# Nanobody variants against an HPF/RaiA family protein

The target is an HPF/RaiA family ribosome-associated protein from Oceanospirillaceae.

Target sequence: MITSTLFRHGLKPGAARDQIDHRLQRLERAAPRVTRVDIVVDQVAHQGQANKLYQCHISLRAAGRKTFDIYTNNGSISTAVADAFDQMFDLIRFRGLGAGQAGLAD

Starting nanobody, numbered sequentially: EVQLVESGGGVVQPGGSLRLSCAASGFTFSLYTMWWYRQAAGIERELIALISSDGDTEYVDSVKGRFTISRDNSENTMYLQMNSLRAEDTGLYYCAKQAGPWGYRPVSGSGSGNVWGQGTLVTVSS

Here is the predicted structure of the unmutated complex.
């Protein structure tokens, strides 16, 4: 599985780097048919809001499947990342890409 | 503020039917893919159906042919028609909004899809 992680607009990863790395290791074991995962964390431009808003985008590729895209937004980078990975795992199971699902089909 | 309120749950015998509703507010409902989840006691949540902004539907295999997801964009409401219910369909049902692409331009409010309401309980028992 090929992975990339990008924090845009000079965002400092903080704890989110370790959070992403741990979840990517879990994803690799859980979804062996996934070939590529790209993660972008960015700050959404402010529009008169007092609080910052962060976006996590996960793009996932699996053999013979269209790219899956998940976008989440939160006032916390860590929460946006956690939420995006949770939704990605839900989609993996929903579309039968999980390791147990593939093994059962055999 | 994004709010999703589920209703229509209840107790039903195996083979019975229920229709669930998800009332949405705080966002432009018609632009978003909507999801139905269920969660049985002691089990991780399961995504069971989704409906795109264009009305395209997908289902997990265990509910195909028995469940029908639909939406009414004029009422900001998504529905789940559940037929031929089985004991294994018992659980807490809740809806979620998929966060759409947010450009790098500001938008009003949060676009997170992870606001979980209380859900609506479905019990299938004899």

All structures and outcomes are computed predictions, with none measured in the laboratory.

## P to T at 106, N to T at 114

The variant with P to T at position 106 and N to T at position 114 is predicted to bind better and becomes the reference, on which subsequent mutations are made. Both CDR3 threonines only graze the target: T106 newly reaches N73, and T114 meets D83 as the asparagine does. The pose shifts, and neither mutation can be credited alone.

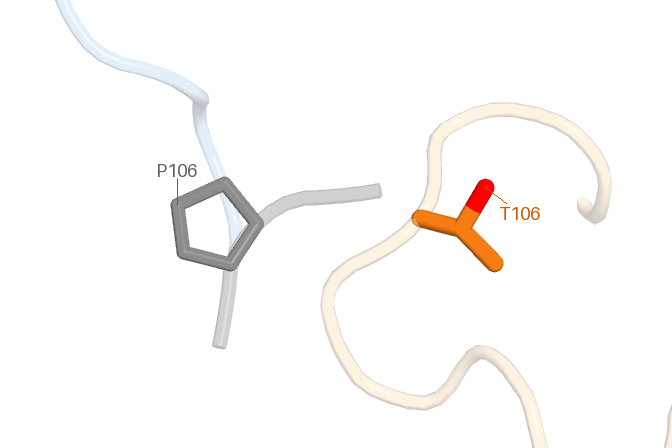
P to T at position 106, old side chain gray and new orange, with no target residue (blue elsewhere) near enough to draw. Each close-up shows one of several predicted models, with close polar atoms joined by dashes; the description keeps to bonds found in a majority of the models.

## E to W at 58

Carrying E to W at position 58, the binder is predicted to be far weaker than the reference. This CDR2 glutamate forms a salt bridge with target R95 and lies against F94. Tryptophan removes the charge and adds bulk, and no reliable pose emerges.

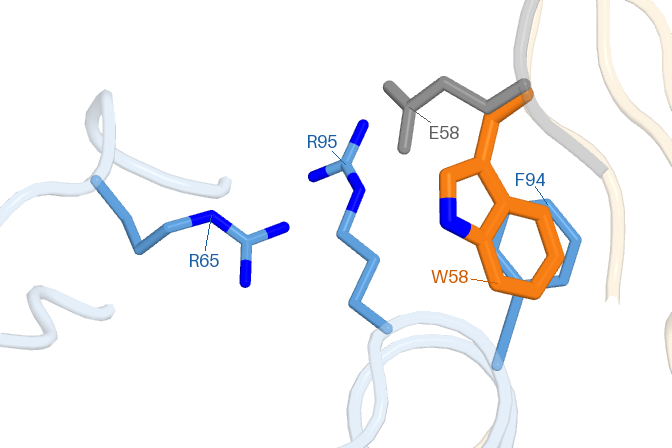
E to W at position 58, overlaid on the earlier pose beside target R65, F94 and R95.

## A to V at 99, G to N at 109

Following A to V at position 99 and G to N at position 109, the binder is expected to bind less tightly. Valine retains alanine's packing against target Y71, while residue 109 finds no stable partner in either form. The shifted pose adds hydrogen bonds to target N73 and Q87, so the contacts do not explain the loss.

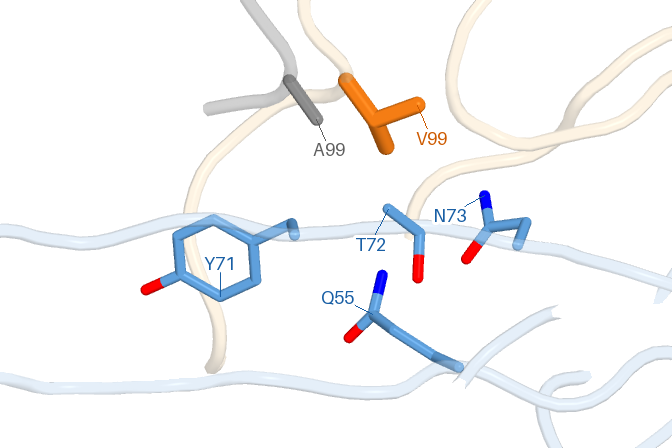
A to V at position 99, with target Q55, Y71, T72 and N73.

## E to L at 58

The binder is altered by E to L at position 58, and its modelled grip loosens greatly. Leucine could in principle cover target F94 but cannot pair with R95, and the complex becomes uncertain. Since two differently sized hydrophobic residues both fare badly, the missing charge is the likely cause.

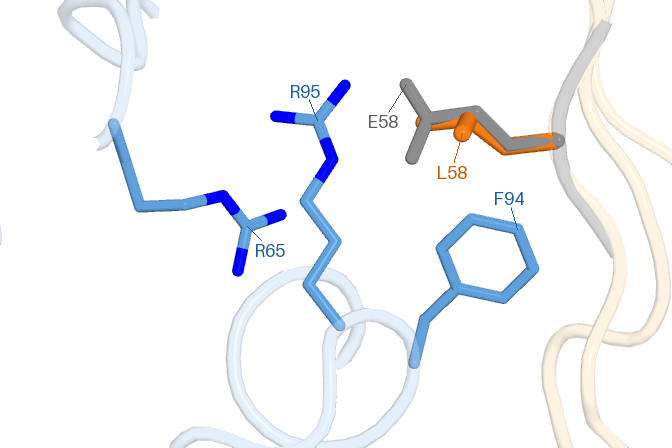
E to L at position 58, overlaid on the earlier pose beside target R65, F94 and R95.

## A to V at 99

The mutant with only A to V at position 99 should, by prediction, bind far less avidly than the reference. It has no dependable pose, perhaps because branched valine fits poorly where alanine meets target Y71. The milder loss in round 3 suggests that binder N109 partly compensates there.

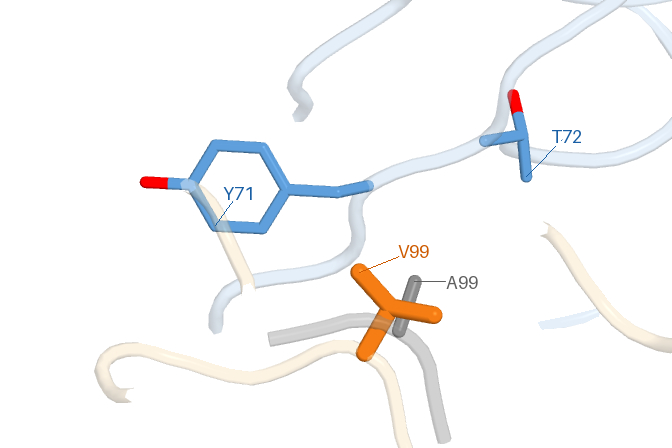
A to V at position 99, with target Y71 and T72.

## G to P at 103

The variant with G to P at position 103 is predicted to bind better and is kept as the reference. Proline gives up glycine's faint contact with target Q55. In the shifted pose, however, the backbones of binder G100 and W102 hydrogen-bond to Q55, and binder T114 bonds to target Q87. Proline restricts backbone rotation, so it may help by shaping CDR3 for its neighbours.

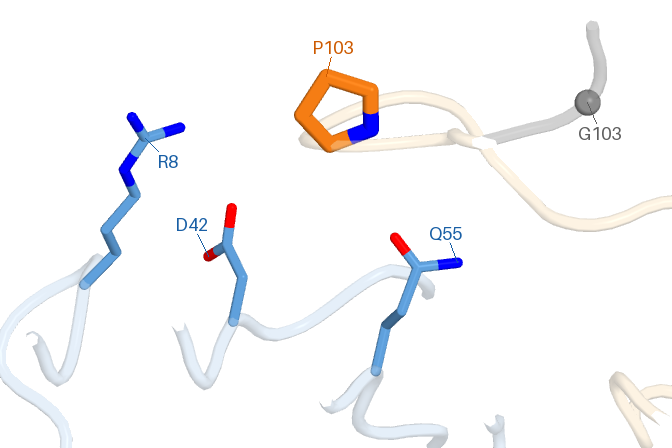
G to P at position 103, with target R8, D42 and Q55.

## G to Y at 111

Carrying G to Y at position 111, the binder is predicted to bind much as the reference does. Glycine skims target L53 and N73, whereas tyrosine rests against H46 and L53. The extra packing brings no evident advantage, and the reference keeps glycine.

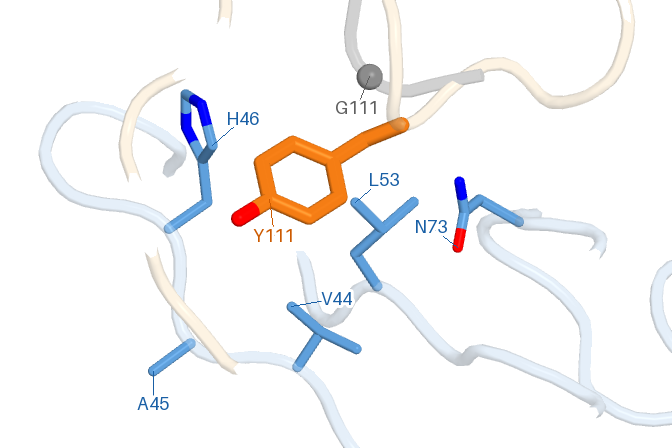
G to Y at position 111, with target V44, A45, H46, L53 and N73.

## D to G at 54, Q to R at 98, W to P at 102

Following D to G at position 54, Q to R at position 98 and W to P at position 102, binding is expected to be far weaker. The variant cannot be placed with confidence. Of the original residues, only W102 has a steady contact, its backbone hydrogen bond to target Q55. Proline could disturb that geometry, although the other mutations may also contribute.

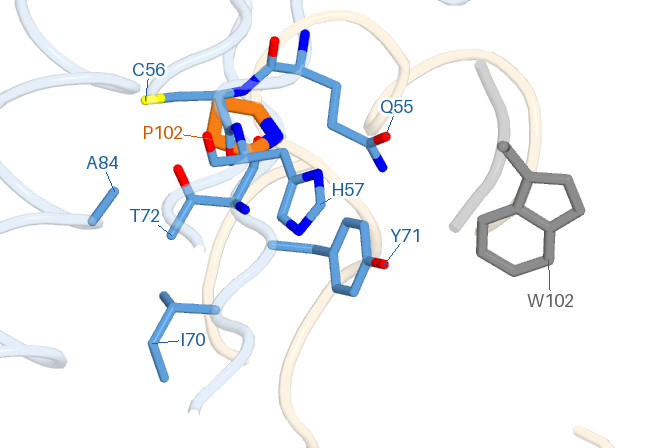
W to P at position 102, overlaid on the earlier pose beside target Q55, C56, H57, I70, Y71, T72 and A84.

## W to Y at 35, G to A at 100, T to S at 114

This round combines W to Y at position 35, G to A at position 100 and T to S at position 114, and the computed grip loosens. In CDR1, tryptophan's packing against target I70, Q87 and L91 gives way to a light touch on F68. Serine loses threonine's hydrogen bond to target Q87, while alanine preserves the backbone bond to Q55. Either smaller side chain could account for the decline.

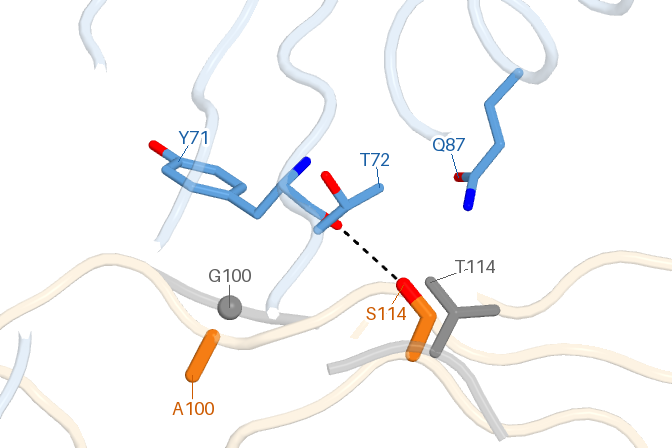
T to S at position 114 and G to A at position 100, with target Y71, T72 and Q87.

## A to G at 99, P to R at 101, G to Y at 111

The mutant with A to G at position 99, P to R at position 101 and G to Y at position 111 is predicted to bind more avidly and becomes the reference. Arginine takes over proline's packing against target Y71, which residue 99 now only brushes, and tyrosine lightly meets target N73 and N74. The pose shifts and binder W102 loses its bond to target Q55, leaving no obvious explanation in the contacts. As tyrosine alone is neutral in round 7, the gain probably involves position 99 or 101.

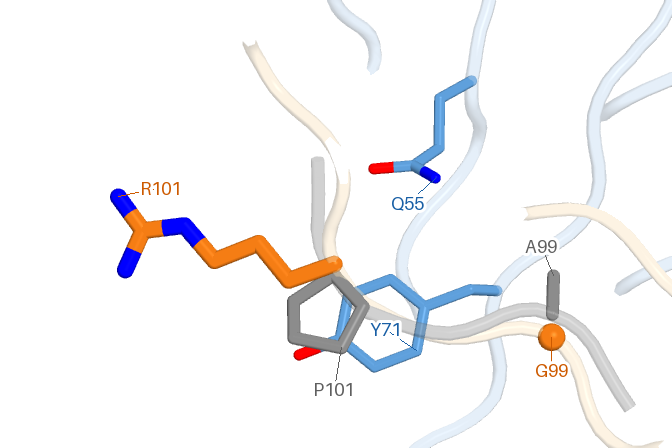
P to R at position 101 and A to G at position 99, with target Q55 and Y71.

## W to T at 35

The variant with W to T at position 35 is predicted to bind far worse and is dropped. Tryptophan lies against target Q87 in the reference, whereas threonine yields no trustworthy pose. Its short side chain presumably cannot fill the space occupied by the indole ring.

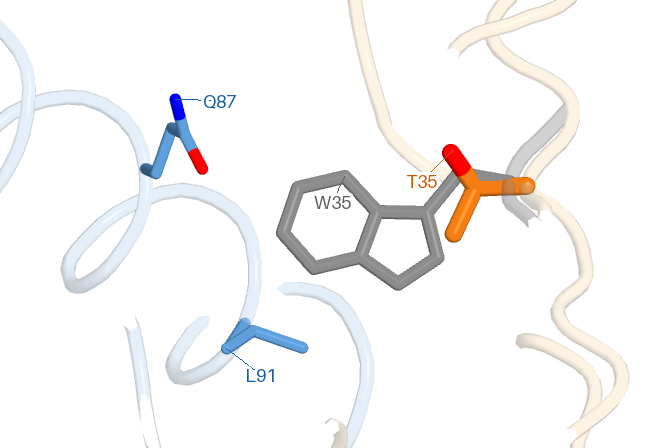
W to T at position 35, overlaid on the earlier pose beside target Q87 and L91.

## G to F at 99

Carrying G to F at position 99, the binder is expected to be far weaker than the reference. Glycine sits at the edge of target Y71, and with phenylalanine the placement becomes unreliable. As with valine, crowding beside this target strand is a plausible cause.

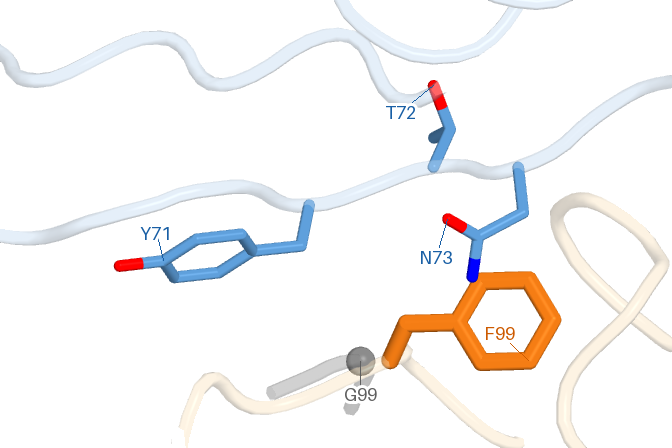
G to F at position 99, with target Y71, T72 and N73.

## Y to R at 111

Following Y to R at position 111, the binder is predicted to hold the target less tightly. Tyrosine's glancing contacts with target N73 and N74 disappear, and arginine finds no lasting replacement. Such faint contacts explain little, particularly as glycine matches tyrosine in round 7.

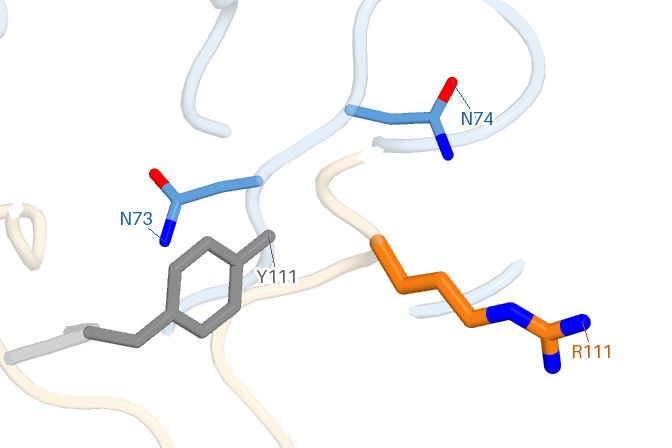
Y to R at position 111, with target N73 and N74.

## R to W at 101, R to Q at 105

The binder is altered by R to W at position 101 and R to Q at position 105, and its modelled grip slackens sharply. R101 leans on target Y71 and R105 grazes target Q47, but neither replacement makes steady contact. Losing the Y71 packing seems the larger cost, though the two mutations are not tested separately.

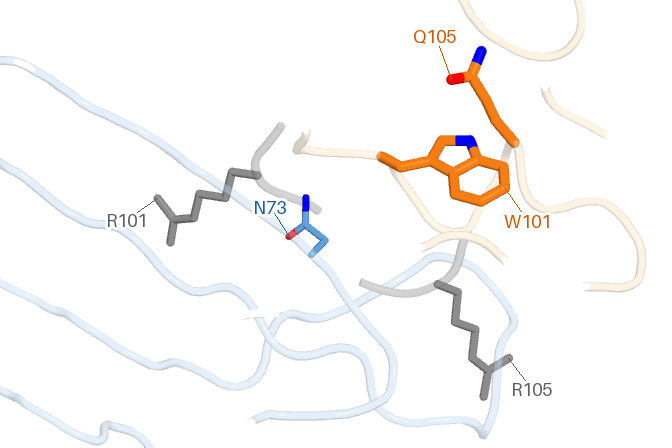
R to W at position 101 and R to Q at position 105, with target N73.

## G to L at 99, Y to E at 111

The mutant with G to L at position 99 and Y to E at position 111 is expected to bind far less avidly. Leucine settles against target T72 and Q87 instead of Y71, and glutamate just reaches N73. The shifted pose adds backbone hydrogen bonds to target A45, Q47 and Y71. In exchange, binder R45 loses its salt bridge to D90, L47 its packing against L91, and T114 its bond to Q87. Bulk at position 99 may displace the binder from the target helix, though glutamate could share responsibility.

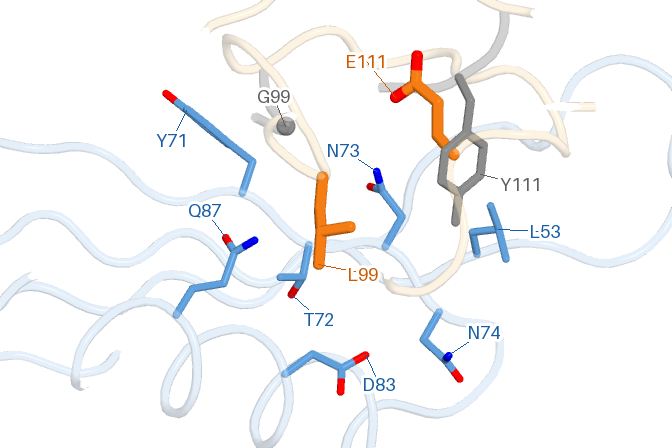
G to L at position 99 and Y to E at position 111, with target L53, Y71, T72, N73, N74, D83 and Q87.

## G to K at 100, Y to L at 104, T to I at 114

The variant with G to K at position 100, Y to L at position 104 and T to I at position 114 is predicted to bind far worse and is discarded. Lysine keeps the backbone bond to target Q55, and residue 104 remains without a steady partner. Isoleucine still contacts target Q87 but loses threonine's hydrogen bonds to Q87 and the Y71 backbone. The missing hydroxyl is a likely contributor, and new contacts from binder W102 to target V44 and Q55 do not rescue the variant.

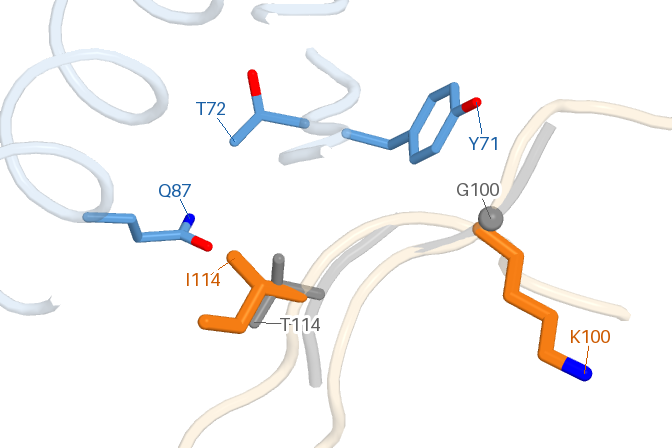
T to I at position 114 and G to K at position 100, with target Y71, T72 and Q87.

## E to F at 58, G to S at 113

Carrying E to F at position 58 and G to S at position 113, the binder is computed to be far weaker. In the reference, E58 pairs with both target R65 and R95 beside F94, while G113 skims target Y71 and N73. The variant has no convincing pose, which fits the earlier losses of charge at position 58, although serine's share is unknown.

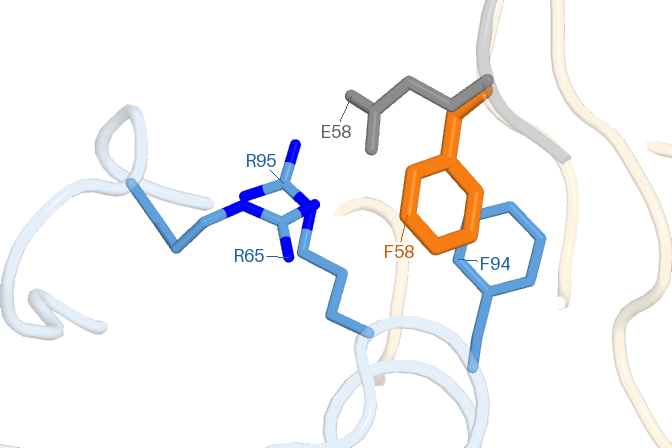
E to F at position 58, overlaid on the earlier pose beside target R65, F94 and R95.

## G to S at 100, S to A at 110

Following G to S at position 100 and S to A at position 110, the binder is predicted to bind more tightly, and both mutations are kept. Serine preserves the backbone bond to target Q55, and alanine adds a faint contact with N73. Binder S112 gains a hydrogen bond to Q55, while W102 and R45 gain packing against target V44 and D90, respectively. These indirect gains may outweigh the lost contact between binder L47 and target L91, but neither mutation is isolated.

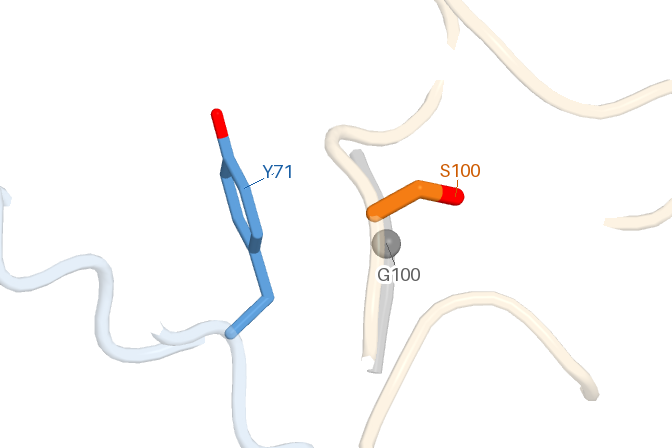
G to S at position 100, with target Y71.

## The final design and the target's preferences

The round 18 variant is the best overall and is predicted to bind far better than the start. Its mutations, all in CDR3, give G99, S100, R101, P103, T106, A110, Y111 and T114.

Final sequence: EVQLVESGGGVVQPGGSLRLSCAASGFTFSLYTMWWYRQAAGIERELIALISSDGDTEYVDSVKGRFTISRDNSENTMYLQMNSLRAEDTGLYYCAKQGSRWPYRTVSGAYSGTVWGQGTLVTVSS

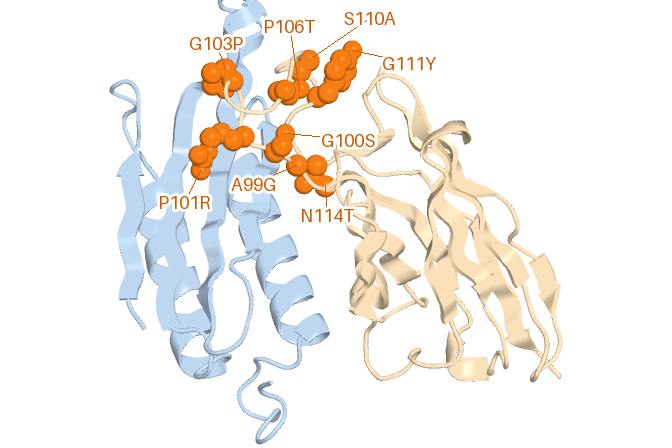
The final complex, with the target pale blue, the binder pale orange and side chains that differ from the start as orange spheres.

Along the target helix, the predictions favor a large aromatic residue, tryptophan, at binder position 35 against Q87 and nearby F68, and an acidic residue at 58 pairing with R95 and loop residue R65. They also favor threonine at 114, which hydrogen-bonds to both target Q87 and the Y71 backbone. Other supporting contacts are untested by mutation: binder L47, L50 and V60 surround target F94, binder Y37 and R45 engage D90, and binder E44 pairs with R93.

Along the target strands, the favored combination has glycine at binder position 99, arginine at 101 against Y71, serine at 100 bonding through its backbone to Q55, and proline at 103, probably shaping the loop. Of these, only proline has a benefit shown on its own. The predictions argue against hydrophobic replacements at 58, bulk at 99, a smaller side chain at 35 and arginine at 111, and, less certainly, against giving up the hydrogen bonds at 114 or the packing at 101.